# Designing a nanobody against an archaeal DUF1922 protein

An aspartate stands out at this site on an archaeal DUF1922 domain-containing protein. It sits in a helix, a negative charge among lysines and nonpolar side chains, and two loops of the starting nanobody meet around it. All structures and binding outcomes described here are computed rather than measured.

Target sequence: MKDRYVVAECPRCHTLLVADARYKSKTCPKCGSRIPIDSLKVIQTARDSREARMILSEAKARRGGVGPKMI

Starting nanobody: QVQLQESGGGLVQAGGSLRLSCTASGRTSSVAAMGWFRQAPGKEREFVATVNLLRGSTDYADSVKGRFTISRDNAKNTVYLQMNSLKPEDTAVYYCAASRYPSRFTESTIDYWGQGTQVTVSS

Predicted complex (target, then binder):
Amino acid sequence: MKDRYVVAECPRCHTLLVADARYKSKTCPKCGSRIPIDSLKVIQTARDSREARMILSEAKARRGGVGPKMI
Amino acid sequence: QVQLQESGGGLVQAGGSLRLSCTASGRTSSVAAMGWFRQAPGKEREFVATVNLLRGSTDYADSVKGRFTISRDNAKNTVYLQMNSLKPEDTAVYYCAASRYPSRFTESTIDYWGQGTQVTVSS
Repeated sequence: MKDRYVVAECPRCHTLLVADARYKSKTCPKCGSRIPIDSLKVIQTARDSREARMILSEAKARRGGVGPKMI
Repeated sequence: QVQLQESGGGLVQAGGSLRLSCTASGRTSSVAAMGWFRQAPGKEREFVATVNLLRGSTDYADSVKGRFTISRDNAKNTVYLQMNSLKPEDTAVYYCAASRYPSRFTESTIDYWGQGTQVTVSS
């Protein structure tokens, strides 16, 4: 796999998160659940953490788009 | 917005080998698993093999384990199914499939399907 990170949705609370695909699990930063990486619904993979955070920020803007960012 | 194109199907004698290919195009960065299902005439479509594109791990249906091998070429967005020791019971339409989930490769989790390629094994 070329890409190290995934931007994905937590299966428990549906918050968007970044996970390092080298690890087997990710603790959800919102609900605290320990989530197997393989159970995440992938939105987009990323080569490094900077790219992953940019993708995450864009995905959050689209999802939360009731406010000024929802264009 | 992901297209899957299969190739490599055909007619082969029992005991023979074939290699199927499936190339993904479009927005492939969301694809986390790829693999194969097959459907024989008069039967339900069944799982054959999958590869987890995040970790590289593979899984197989019991009926093909030890005879079929799934592999990938990330540079080409392509997965291969090497089918050895083919039996008449392997005769089916083989479908490439892709999912945004890395695991649980089932019909309910498949996001994209190919058109299928015929494999016929004569005895």

Numbering is sequential along each chain, with no antibody scheme, which makes that aspartate D38. All substitutions are in the nanobody, and each variant is compared with the baseline, the best design so far.

Variant 1. A32→V + S103→R changes the CDR1 alanine resting against target V42 and the CDR3 serine that hydrogen-bonds to the backbone of target D38. Predicted binding is reduced, so the starting design stays. No reliable pose emerges, but arginine may be too bulky so close to the helix.

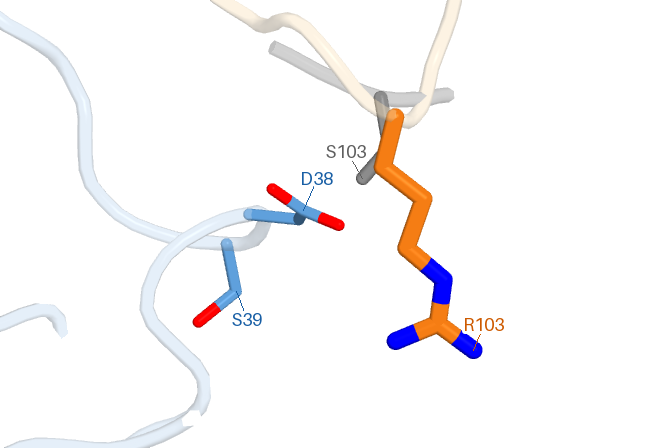
S103→R beside D38 and S39, with the old side chain in gray, the new one in orange and target residues in blue. These views use one predicted model apiece and draw its polar contacts as dashes; the text goes by what most predictions agree on, which may be fewer bonds.

Variant 2. N52→G + S103→A replaces two hydrogen-bond partners of target D38, in CDR2 and CDR3. The pair is expected to reduce affinity and is dropped. Its contacts are uncertain, though neither replacement can make a side-chain hydrogen bond, which may explain the loss.

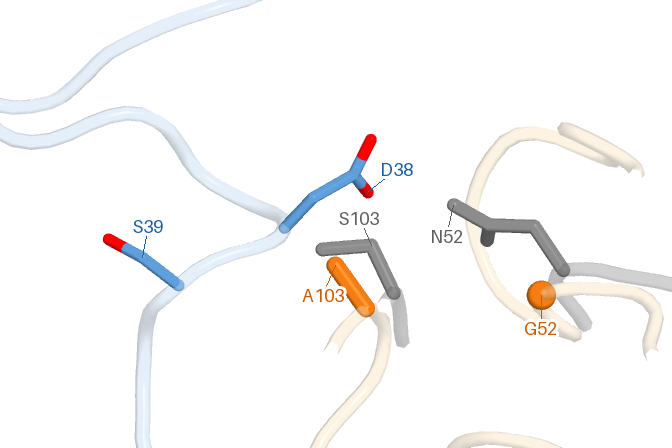
N52→G + S103→A near target D38 and S39.

Variant 3. L54→D + Y101→R alters the leucine touching target V6 and the tyrosine lying against target L40 and K41. This variant is predicted to bind more weakly and is set aside. Its placement is unclear, but charged groups probably suit these nonpolar contacts poorly, and arginine could repel K41.

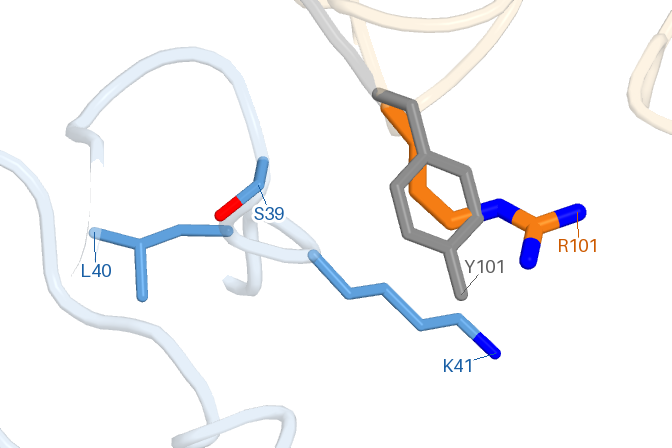
Y101→R overlaid on the baseline pose, with target S39, L40 and K41.

Variant 4. S30→M + Y101→N changes the same tyrosine, along with a serine that only grazes target V42 and I43. Predicted binding is reduced, and the baseline holds. The new contacts cannot be trusted, but asparagine plausibly covers less of L40 and K41 than an aromatic ring does.

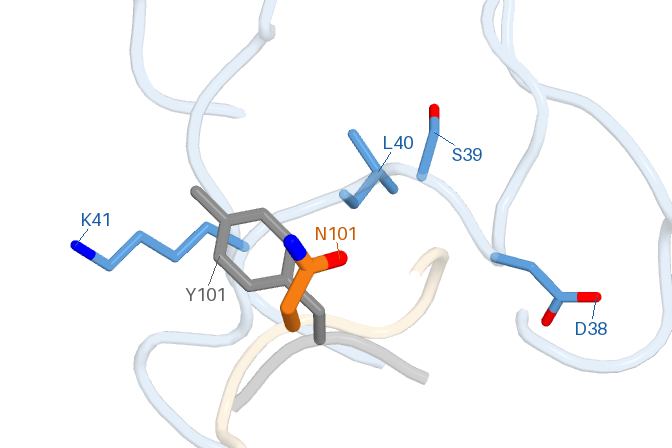
Y101→N overlaid on the baseline pose, with target D38 through K41.

Variant 5. S30→N + R55→K pairs that lightly engaged serine with a CDR2 arginine that forms a salt bridge with target D38, hydrogen-bonds to the Y23 backbone and leans on K24. Weaker binding is predicted, so neither substitution stays. The pose is unresolved. Lysine keeps the charge, but may be unable to bridge several partners as arginine's broad guanidinium group can.

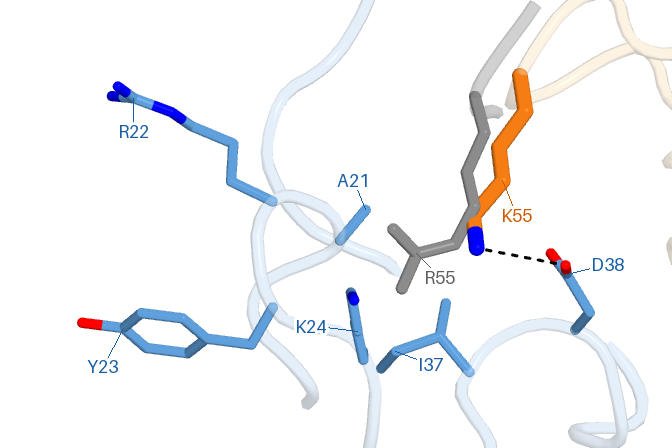
R55→K among target A21 through K24, I37 and D38.

Variant 6. L53→K + R55→Y replaces a leucine with no consistent target contact and the arginine paired with target D38. The combination is expected to reduce affinity and is discarded. There is no dependable structure, but tyrosine cannot form the salt bridge, and a lysine two positions away probably does not compensate.

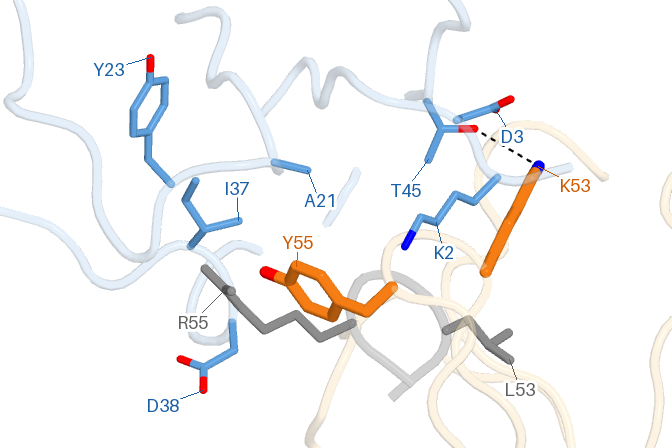
L53→K + R55→Y, with target residues including D3, Y23 and D38.

Variant 7. S29→N + S30→T changes adjacent CDR1 serines, the first bonded backbone to backbone with target T45, the second brushing V42 and I43. Predicted binding is improved, and both enter the baseline. N29 keeps the backbone bond, adds another from its backbone to T45 and rests against target Q44, while T30 remains peripheral. Elsewhere, nanobody R100 is no longer close to the like charge of target K41, and nanobody S103 loses one bond to D38. A fuller fit along the target strand may account for the gain.

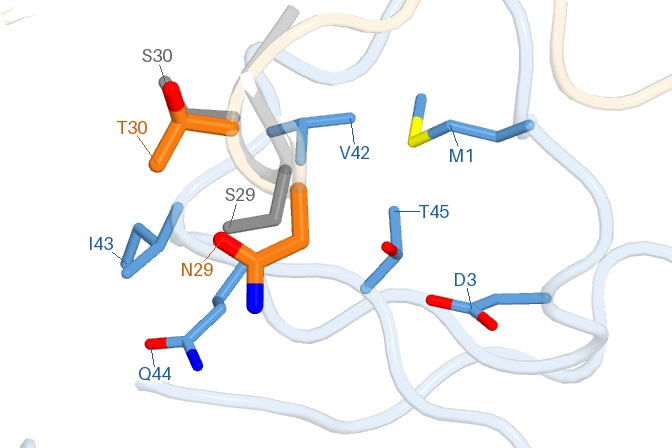
S29→N + S30→T beside target V42 through T45.

Variant 8. N29→S + I110→V reverts the asparagine contacting target Q44 and T45 and shortens a CDR3 isoleucine with no regular partner on the target. This variant is predicted to bind much more weakly and is rejected. No clear pose results. Losing the asparagine's contacts is a likely cause, although I110 might also support its loop.

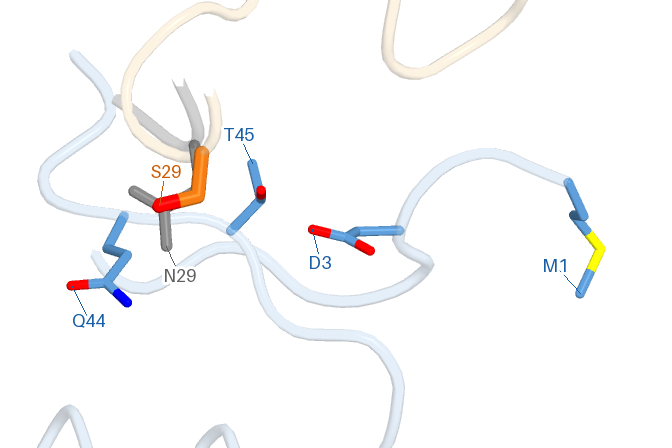
N29→S near target M1, D3, Q44 and T45.

Variant 9. T28→M + N29→G changes a threonine with no lasting target contact and removes the side chain lying against target Q44. Predicted binding is reduced, leaving the baseline in place. M28 finds no steady partner, while G29 keeps both bonds to T45 but loses the Q44 contact. This suggests that the side chain matters, though glycine's flexibility could also carry a cost.

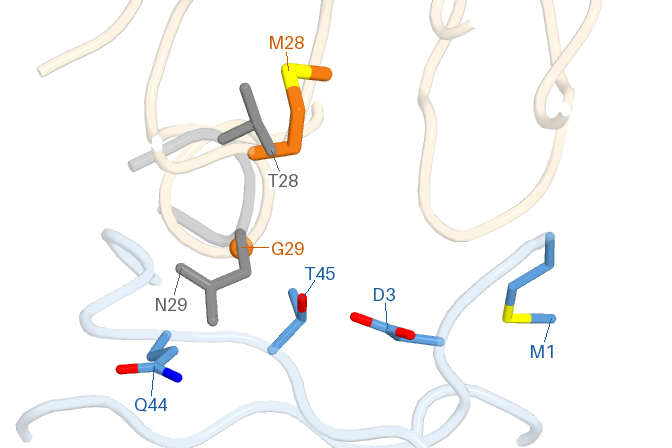
T28→M + N29→G near target M1, D3, Q44 and T45.

Variant 10. A32→V + R100→Q enlarges the alanine on target V42 and replaces the arginine that lies along target K41 and hydrogen-bonds to the V42 backbone. The pair is expected to enhance affinity and is carried forward. Both new residues keep the same contacts, so these alone do not explain the result. Valine may fill the space better, and neutral glutamine may be a better neighbor for lysine.

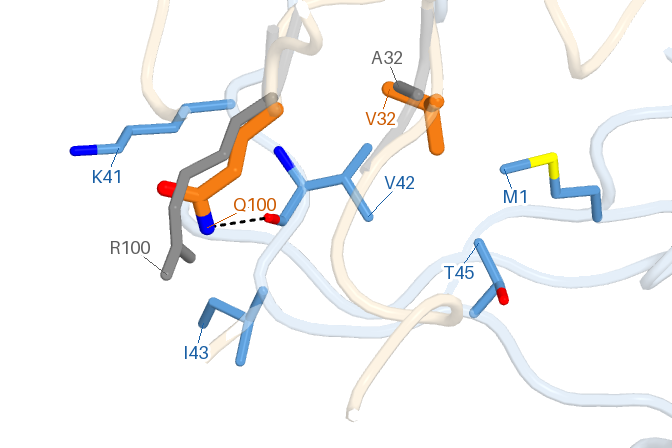
A32→V + R100→Q around target K41, V42 and I43.

Variant 11. R27→D + V32→I reverses the charge of an arginine skimming target Q44 and adds a carbon to the valine on target V42. Predicted binding is sharply reduced, so R27 and V32 remain. The geometry is uncertain: isoleucine could crowd V42, or the new negative charge could be unfavorable.

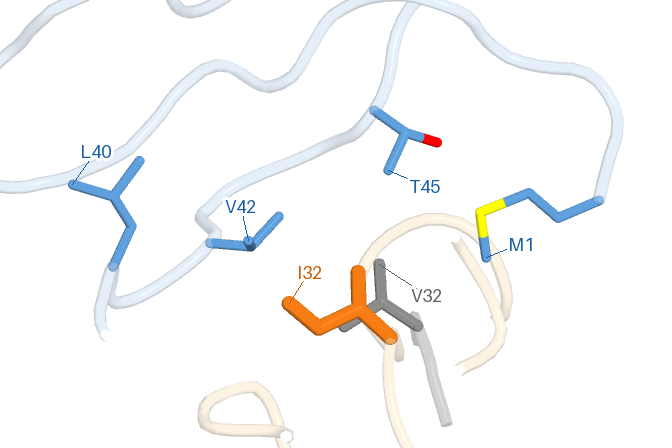
V32→I with target M1, L40, V42 and T45.

Variant 12. P102→R + S103→Y changes the proline resting on target D38 and the serine bonded to that residue's backbone. Much weaker binding is predicted, and both are dropped. The nanobody cannot be placed reliably. Two large side chains may not fit against the helix, and removing proline may loosen CDR3.

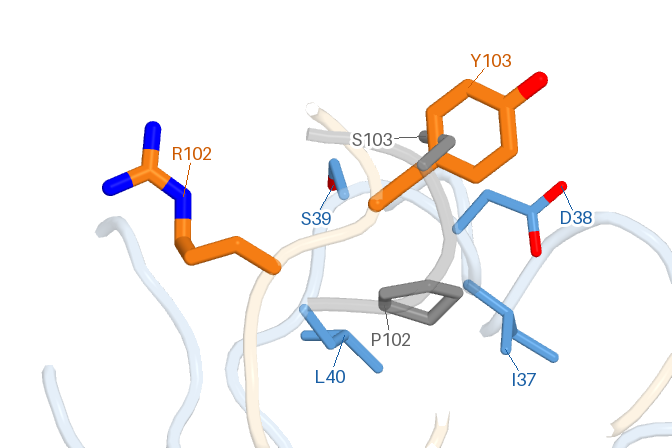
P102→R + S103→Y overlaid on the baseline pose, with target I37 through L40.

Variant 13. N29→S + Q100→R restores two starting residues, where asparagine meets target Q44 and T45 and glutamine meets target K41 and V42. The reversal is expected to reduce affinity greatly and is not kept. It yields no trustworthy pose, but plausibly gives up the Q44 contact while returning a positive charge to the vicinity of K41.

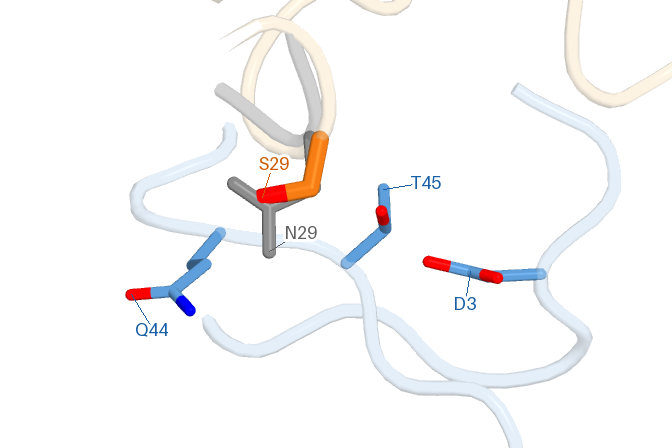
N29→S overlaid on the baseline pose, with target D3, Q44 and T45.

Variant 14. Y101→W + D111→S exchanges the tyrosine on target L40 and K41, plus an aspartate with no stable target contact. This variant is predicted to bind more tightly and becomes the baseline. W101 keeps both partners and reaches target S39, while S111 stays unengaged. In CDR1, R27 gains a hydrogen bond to target Q44, and N29 settles against T45 with an added bond to its backbone. The larger ring is the likelier contributor, though it is not tested alone.

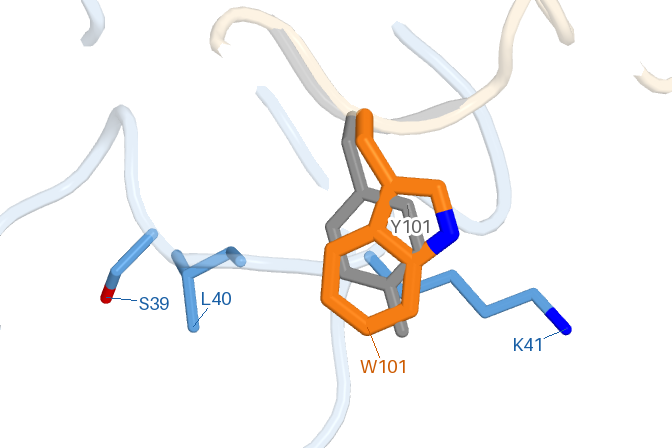
Y101→W beside target S39, L40 and K41.

Variant 15. R55→T + P102→K replaces the arginine now linking target D38 to the A21 and Y23 backbones, and the proline touching target D38 and V42. Predicted binding is greatly reduced, and the baseline stands. The new contacts are unclear, but threonine is neutral and probably too short to span those partners, while lysine lacks proline's rigidity.

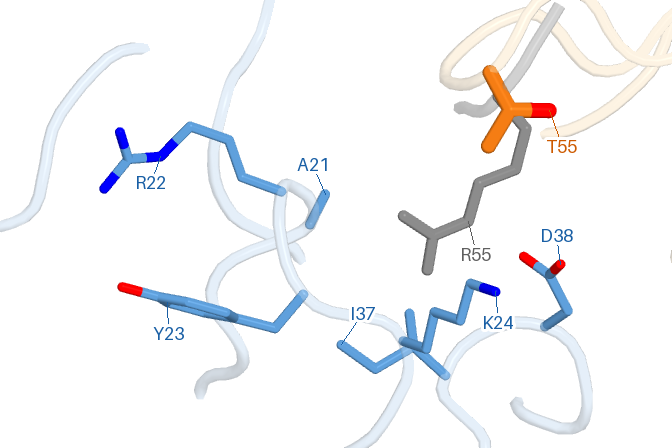
R55→T overlaid on the baseline pose, with target A21 through K24, I37 and D38.

Variant 16. R27→Y + W101→L changes the arginine bonded to target Q44 and the tryptophan covering target S39 through K41. The result is predicted to bind far more weakly and is discarded. With no convincing pose, the cause is uncertain, but leucine offers less surface and tyrosine may not reproduce the Q44 bond.

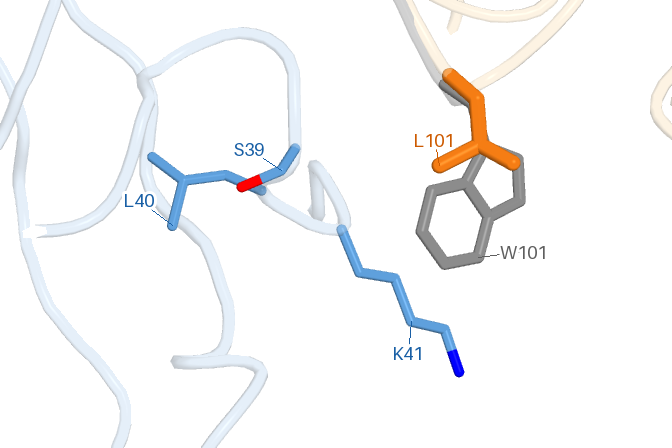
W101→L beside target S39, L40 and K41.

The best design is variant 14, which carries S29→N + S30→T + A32→V + R100→Q + Y101→W + D111→S. Its predicted binding is greatly improved over the start, with moderate confidence in the modelled interface.

Final nanobody: QVQLQESGGGLVQAGGSLRLSCTASGRTNTVVAMGWFRQAPGKEREFVATVNLLRGSTDYADSVKGRFTISRDNAKNTVYLQMNSLKPEDTAVYYCAASQWPSRFTESTISYWGQGTQVTVSS

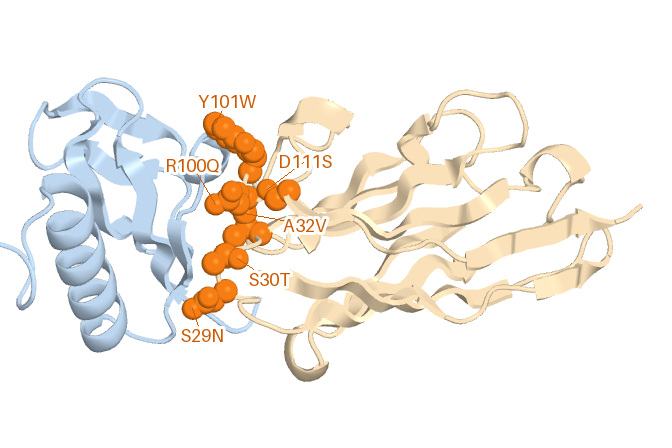
The whole final complex, with the target in pale blue, the nanobody in pale orange and side chains that differ from the start as orange spheres.

The predictions favor a binder that follows the target from D38 to T45. In CDR1, that means asparagine at 29 against target Q44 and T45, arginine at 27 bonding to Q44, and a compact nonpolar residue such as valine at 32 against V42. In CDR2, they favor leucine at 54 on target V6 and A21, and arginine at 55 to join D38 to the neighboring loop's backbone. In CDR3, they favor neutral glutamine at 100 beside target K41, a broad aromatic ring at 101 across S39 through K41, and proline at 102 against D38 and V42.

Because the substitutions come in pairs, these individual preferences are inferences. With that limit, the predictions argue against shrinking residue 29, replacing R55 even with lysine, giving up the ring at 101, or putting bulky side chains at 102 and 103.